Mutations in a minibinder against a bacterial 2-amino-thiazoline-4-carboxylic acid hydrolase

Target hydrolase: MKDHKVESNKIADDLEPVSMYQMFARMFVALAKEVVDEFGEKGEEAIKRGVWKFGEERGKDIARRAHARGQKNDSDNYLVSYDMDRSDEFESVDSYGDGYVEQLFTRCVFASEFQKLGMEKYGMLYCEMIDPSIAYGFNPKLKCIHQKHFFTDNVCTFCFKMEEGE

Starting binder: MRREEYERELERGKNMAEFGVERPENMSQRNYERLFRRAERDFERLKREPPEDLTEEGRRNLEEFKRYLEEFRRLLRRRRRR

Co-folded model of the target and the binder:
């Protein structure tokens, strides 16, 4: 006799396959930990520099996408030209003003994975550099203000604001 | 739900409601309503079974979440009438 209400044959959460985004987060902090443990502050600086260069190149690609659509590389066209595919593993809303866009993330697979692993220290090296660097690569006058962070506020909020031309 | 997880969920909900209150005109109507519904769902879920051992910060966040959500609802109703 089989009772259809006993329980499913579901694999435990820590045994399920992970997404490519989860794998990215895991690899980042695994490498960052080794570098930081060996080289300390110099290691942290090198990692941050790498994240910045990576983000800057992404920002340049986003600018090319905006220009290919006949759009200016300003705050109105930043998020709509973004280089990442949509995914349920991120959840956000955007709020637009004059010369700026604000973004609230209520779900971020990177932050969740860093927290699950207890590696927020290393994950912060990514989080603090990536969004400012992408904005800069898109337009050196597009400044990123990271207002709230998942590790302290359980959301991330950003303001991407065009620097005044004065 | 464990106290730590509860308090993380609570802080997220408070921040969602706060974001909506502080930006009443800068979001599309669809996204504004969606954000409200998510915050409201979270509040109702969390309100039903609060841990007895909430921290002082947890208690503050619960009060703030309630206040922000009430204001968010008021702002949403005003916007719907336009």
């Amino acid at each position: 006799m089989k009772d259809h209400k006993v329980e499913s044959n579901k694999i435990a959460d820590d045994l399920e396959p992970v997404s490519m985004y989860q794998m990215f987060a895991r690899m980042f902090v695994a490498l960052a930990k080794e570098v930081v443990d060996e080289f300390g502050e110099k290691g942290e600086e090198a990692i941050k520099r790498g994240v910045w260069k990576f983000g800057e190149e992404r920002g340049k690609d986003i600018a090319r996408r905006a220009h290919a659509r006949g759009q200016k590389n300003d705050s109105d066209n930043y998020l709509v030209s973004y280089d990442m595919d949509r995914s349920d593993e991120f959840e956000s809303v955007d709020s637009y003003g004059d010369g700026y866009v604000e973004q609230l993330f209520t779900r971020c697979v990177f932050a969740s994975e860093f927290q699950k692993l207890g590696m927020e220290k290393y994950g912060m090296l990514y989080c603090e550099m990536i969004d400012p660097s992408i904005a800069y690569g898109f337009n050196p006058k597009l400044k990123c203000i990271h207002q709230k962070h998942f590790f302290t506020d359980n959301v991330c909020t950003f303001c991407f604001k065009m620097e005044e031309g004065e | 739900m464990r106290r730590e997880e509860y308090e993380r969920e609570l802080e997220r909900g408070k921040n969602m409601a706060e974001f909506g209150v502080e930006r009443p005109e800068n979001m599309s109507q669809r996204n504004y309503e969606r954000l409200f519904r998510r915050a409201e769902r979270d509040f109702e879920r969390l309100k039903r079974e609060p841990p007895e051992d909430l921290t002082e910060e947890g208690r503050r966040n619960l009060e703030e979440f309630k206040r922000y959500l009430e204001e968010f609802r008021r702002l949403l109703r005003r916007r719907r009438r336009r």

None of these binders was made or assayed, so all structures and binding effects are predictions.

Mutant 1. With E11M/F19Y, the binder's predicted hold on the target loosened, and the starting sequence remained the working design. Binder Phe19, in helix 1, had rested against target strand residues Val93, Ser95, Glu102, Gln103, Leu104 and Thr157. Tyrosine hydrogen-bonded to Ser95 but otherwise kept only Leu104 and Thr157. Met11 removed a negative charge near target Asp153 and reached Thr152, but gave up Glu11's hydrogen bond to Asn154. Either trade could have been responsible.

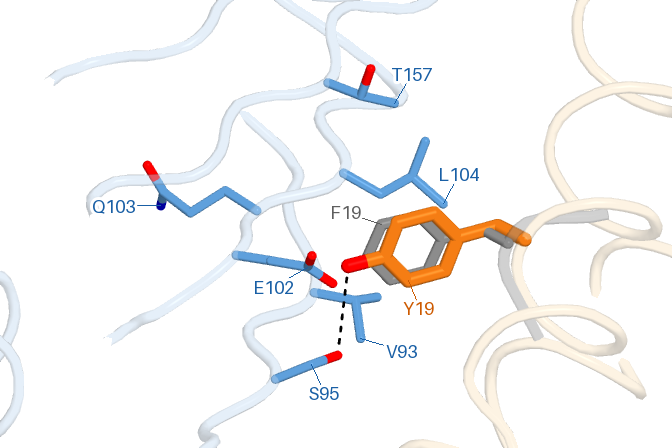
F19Y among target Val93, Ser95, Glu102, Gln103, Leu104 and Thr157, with the old side chain gray, the new one orange and target residues blue. Each close-up shows one of several predicted models, with close polar atoms joined by dashes; a bond that most other predictions lack is treated as absent in the text.

Mutant 2. Bearing F19Y/L35M, the binder was predicted to bind far less strongly, and both mutations were dropped. Binder Leu35, in helix 2, had shared target Leu104 with Phe19. Altering both may have spoiled this hydrophobic cluster, but the mutant could not be placed reliably enough to tell.

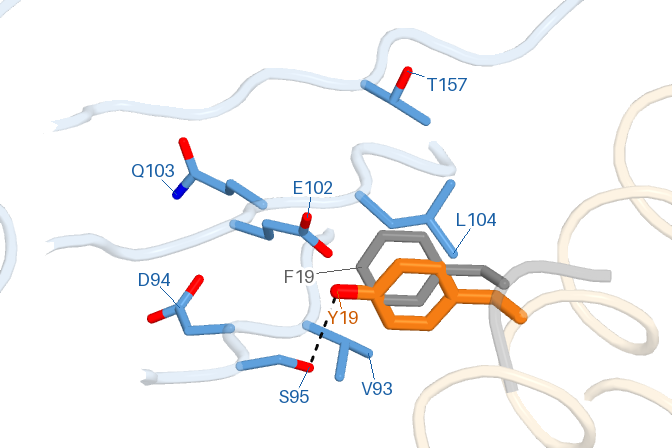
F19Y beside target Val93, Ser95, Glu102, Leu104 and Thr157.

Mutant 3. R38M and the working design were predicted to bind about equally, so arginine stayed. Binder Arg38, in helix 2, had formed a salt bridge with target Glu91 and a hydrogen bond with Thr106, whereas methionine only grazed them. Those polar links seemed dispensable, though new contacts elsewhere, including binder Asn31 against target Val93, may have compensated.

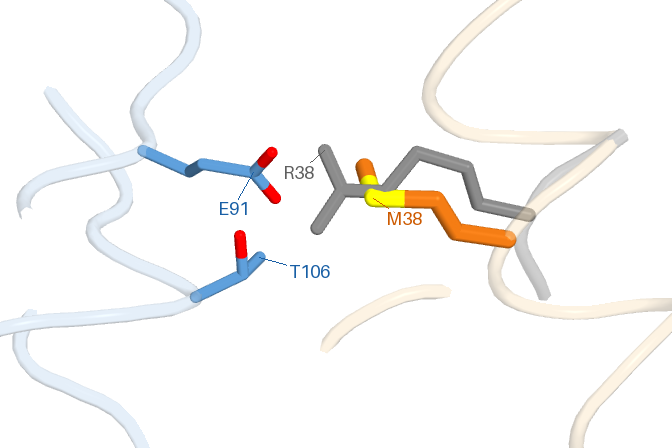
R38M near target Glu91 and Thr106.

Mutant 4. After N15D/R34F, the predicted affinity was about the same, and neither mutation was kept. Binder Asn15, in helix 1, had hydrogen-bonded to target Lys148 and the Asp153 backbone and touched Val155. Aspartate retained only Lys148, now through a salt bridge, while binder Glu18 lost its own bridge to that lysine. In helix 2, Phe34 lay against target Glu91 and Val93, where arginine had made little contact. Gains and losses may have cancelled.

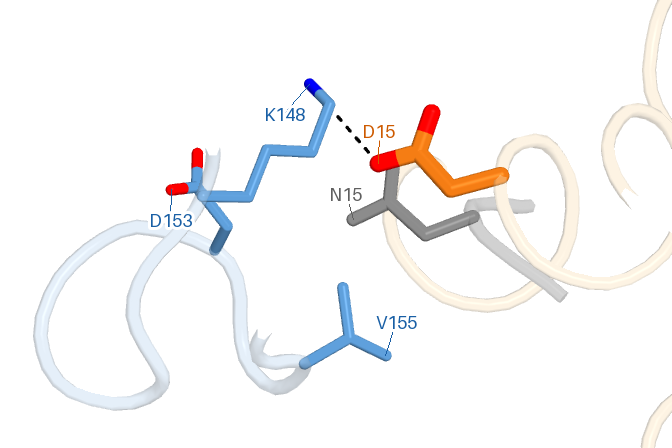
N15D with target Lys148, Asp153 and Val155.

Mutant 5. Relative to the working design, F19S/M27L made the predicted interaction much weaker and was discarded. Serine removed the ring that had spanned the target's strands, and leucine replaced the binder's loop methionine beside target Ser95. No dependable complex emerged. Loss of the ring was a plausible cause, but it was not isolated.

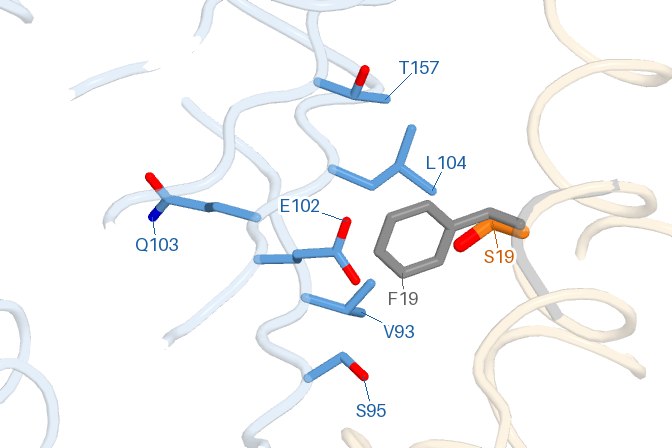
F19S, overlaid on the earlier design's pose, with target Val93, Ser95, Glu102, Leu104 and Thr157.

Mutant 6. With R12G, the modelled grip tightened, and this mutant became the working design. Binder Arg12, in helix 1, had leaned on target Thr106, Asn154 and Val155, while glycine hardly met the target. The backbone of binder Arg8 gained a hydrogen bond to Asn154, and Asn31 reached Val93. Against that, Glu11 lost its bond to Asn154, Glu18 its bridge to Lys148, and Phe19 its contact with Val93. The contacts did not clearly explain the gain, but removing a bulky side chain may have let the helix settle against the target loop.

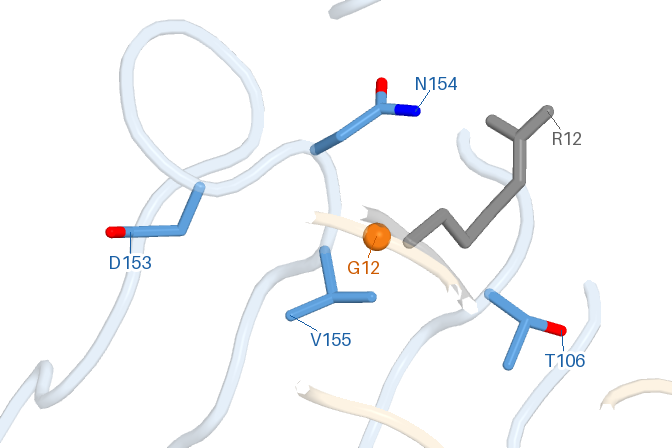
R12G beside target Thr106, Asp153, Asn154 and Val155.

Mutant 7. Carrying F19W, the binder was expected to bind less strongly, so phenylalanine stayed. Tryptophan kept the contacts with target Glu102, Leu104 and Thr157, added Gln103 and hydrogen-bonded to Ser95, while binder Arg38 lost its hydrogen bond to Thr106. As with tyrosine, a bond to Ser95 came with no net benefit, suggesting that the site suited a plain phenyl ring better than a larger one with a polar group.

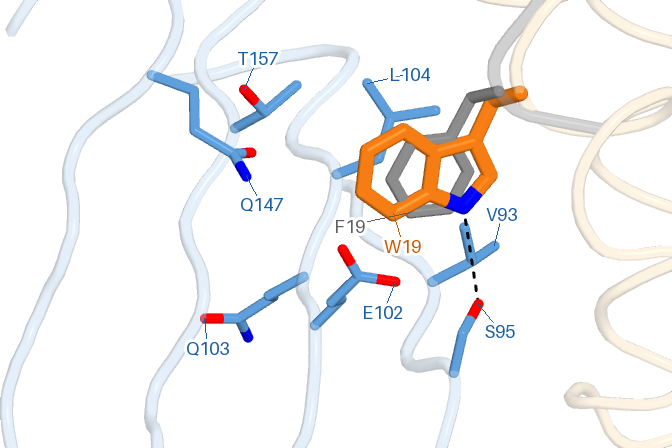
F19W among target Val93, Ser95, Glu102, Gln103, Leu104, Gln147 and Thr157.

Mutant 8. Set against the working design, F19W/R38Q was the weaker predicted binder and was not adopted. Tryptophan made the same contacts as before. Binder Gln38 hydrogen-bonded to target Thr106 but lacked arginine's salt bridge to Glu91, and binder Glu18 regained its bridge to Lys148. Since F19W alone had also lowered predicted affinity, tryptophan was the likelier cause.

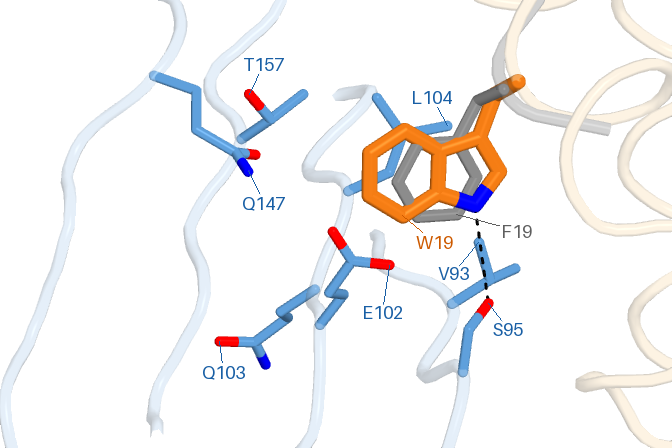
F19W in the F19W/R38Q mutant, with target Ser95, Glu102, Gln103, Leu104 and Thr157.

Mutant 9. After E9D/E18D, the predicted affinity was far lower, and the pair was rejected. These helix 1 glutamates had only brushed target Asn154 and Lys148, respectively, so their contacts did not account for the drop, and the mutant's position was uncertain. Aspartate keeps the charge but is shorter and less favorable in a helix, which may have mattered.

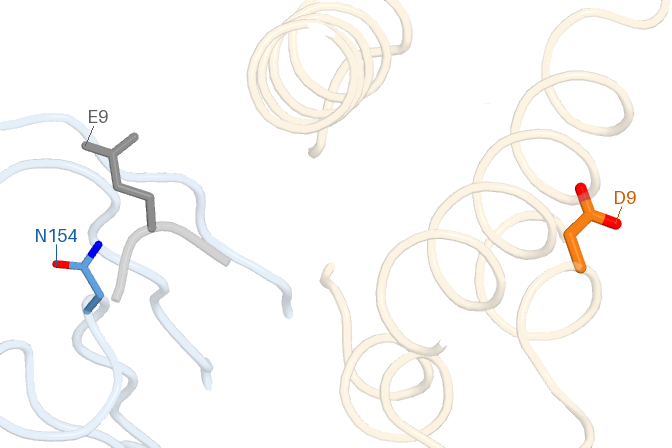
E9D, overlaid on the earlier design's pose, near target Asn154.

Mutant 10. Compared with the working design, G20L greatly weakened the predicted interaction, and glycine was retained. Binder Gly20, next to Phe19 in helix 1, had made no lasting target contact, and the mutant had no trustworthy placement. Leucine may have crowded the binder's own fold, though the contacts offered no explanation.

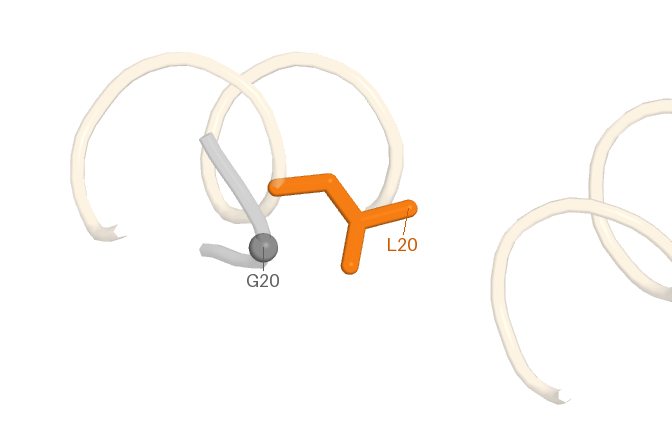
G20L, with no target residue close enough to be drawn.

Mutant 11. With R34I, the predicted hold was essentially unchanged, and the mutation was left out. Binder Arg34 had by now formed a hydrogen bond to the backbone of target Ser92. Isoleucine could not replace it and only skimmed Val93, while binder Leu35 switched from target Leu104 to Val93 and Asn26 gained a backbone bond to Ser95. Together with the earlier phenylalanine, this suggested a tolerant position.

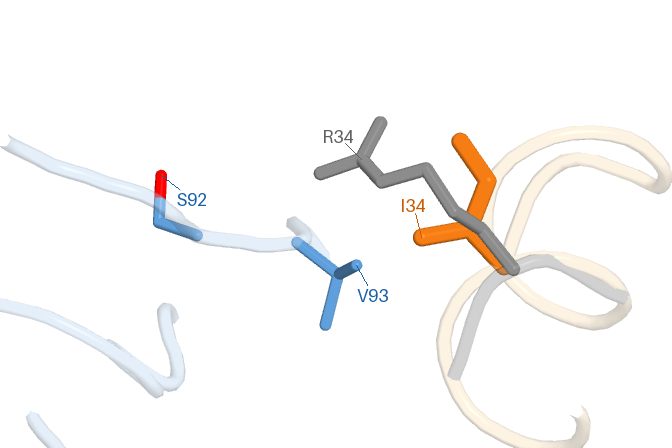
R34I near target Ser92 and Val93.

Mutant 12. Bearing R8F/E18D, the binder was computed to bind much less strongly, and the working design stood. Binder Arg8, in helix 1, had lain against target Asn154 and hydrogen-bonded to it through the backbone. A phenyl ring may have suited that polar loop poorly, but no credible pose showed this. E18D had now appeared in two steep declines, making it a suspect without isolating it.

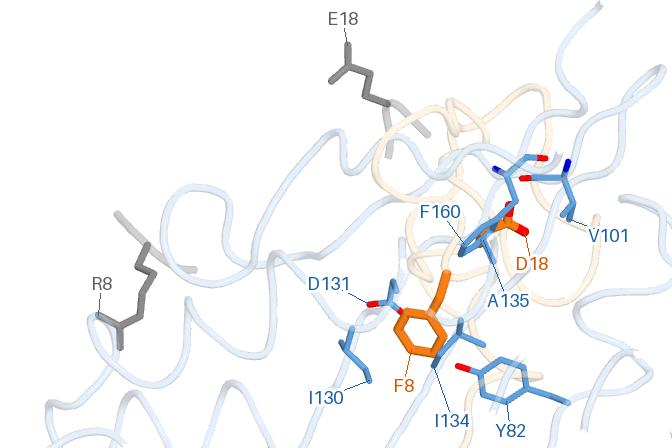
R8F/E18D, overlaid on the earlier design's pose, with target Tyr82, Val101, Ile130, Asp131, Ile134, Ala135 and Phe160.

Mutant 13. F19T/R23H fell far below the working design in predicted binding and was set aside. Threonine was too small to cover the surface under binder Phe19. Histidine, shorter and mostly neutral, was unlikely to preserve the salt bridge from binder loop residue Arg23 to target Glu102. The binding mode was unresolved, and either loss could have contributed.

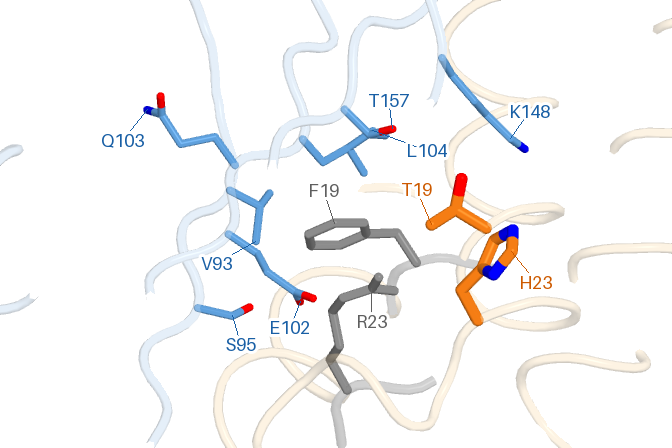
F19T/R23H with target Val93, Ser95, Glu102, Leu104, Lys148 and Thr157.

Mutant 14. After M16I/N31D, the predicted affinity was higher, and both mutations joined R12G in the working design. Binder Met16, in helix 1, had touched target Thr106, and the branched isoleucine reached Val155 as well. In helix 2, Asp31 kept asparagine's contact with target Val93, which binder Leu35 now also met. Fuller nonpolar packing was a reasonable explanation, although neither mutation could be credited alone.

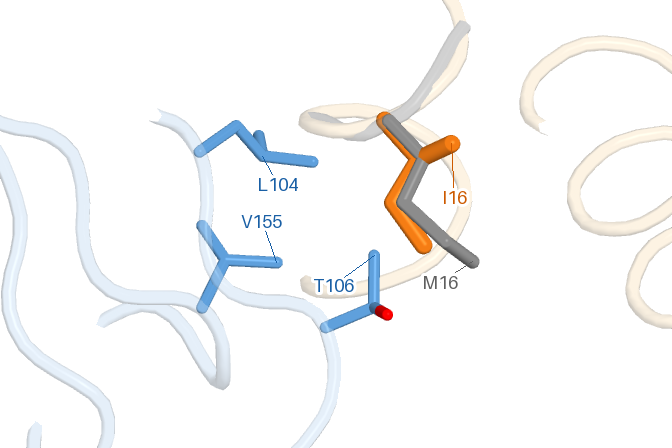
M16I beside target Leu104, Thr106 and Val155.

Mutant 15. Relative to the working design, E18S made the predicted interaction neither stronger nor weaker, and it was not carried forward. Binder Glu18 had been only marginally in touch with target Lys148, and serine made no persistent contact. The charge therefore seemed unnecessary. Because serine is also short and a modest helix former, the earlier E18D declines may have reflected their partner mutations or something particular to aspartate.

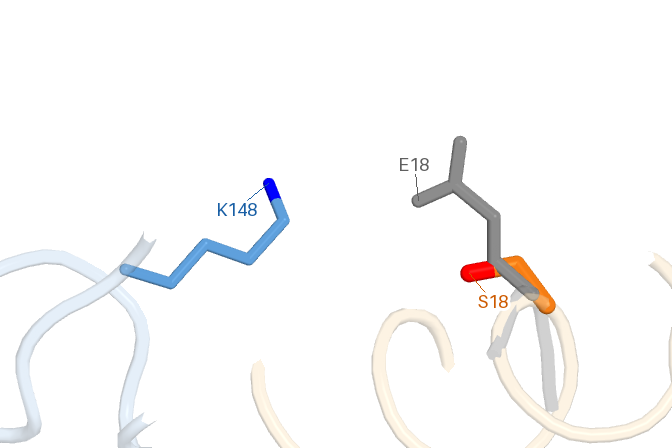
E18S near target Lys148.

Mutant 16. With K47E, the modelled hold stayed about the same, and lysine was kept. Neither residue at this helix 2 position engaged the target consistently, which fitted the indifference to charge reversal. Binder Asp31 gained a hydrogen bond to the backbone of target Asp94 without evident benefit.

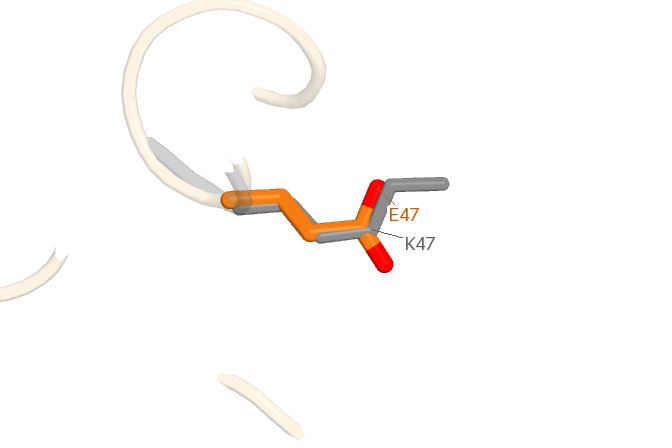
K47E, with no target residue near enough to be drawn.

The best design was R12G/M16I/N31D, which had a confidently modelled interface and was predicted to bind more strongly than the start.

Final binder: MRREEYERELEGGKNIAEFGVERPENMSQRDYERLFRRAERDFERLKREPPEDLTEEGRRNLEEFKRYLEEFRRLLRRRRRR

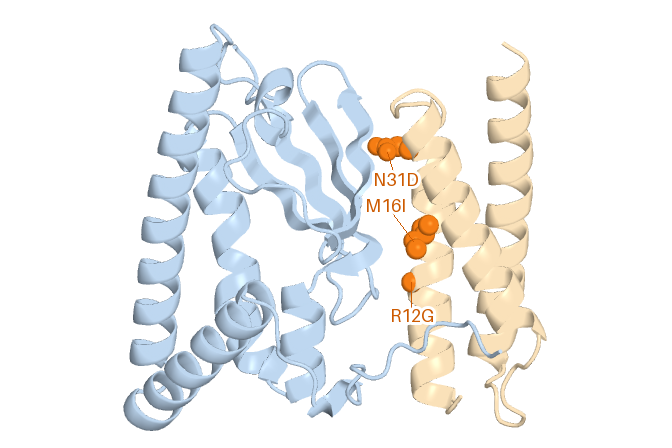
The final complex, with the target pale blue, the binder pale orange and the side chains that differ from the start as orange spheres.

Overall, the predictions favored nonpolar cover of the target's strands, edged by polar contacts. Binder Phe19 lay over target Val93, Ser95, Glu102, Leu104 and Thr157, supported by Leu35 on Val93 and Leu104, and Met27 on Val93 and Ser95. They favored glycine over arginine at binder position 12, and, as a pair, Ile16 against target Thr106 and Val155 with Asp31 against Val93. At the edges, the best design kept Arg8 at target Asn154, Asn15 bonded to Lys148 and the Asp153 backbone, Arg23 paired with Glu102, and the Asn26 backbone bonded to Tyr96, though none of these was varied alone.

Binder positions 34, 38 and 47 tolerated the single substitutions tried, as did position 18 with serine. The predictions argued against replacing Phe19 with either larger rings or small polar residues, against bulk at Gly20 and, less certainly, against aspartate at position 18. An added hydrogen bond or salt bridge was not enough to promise higher predicted affinity.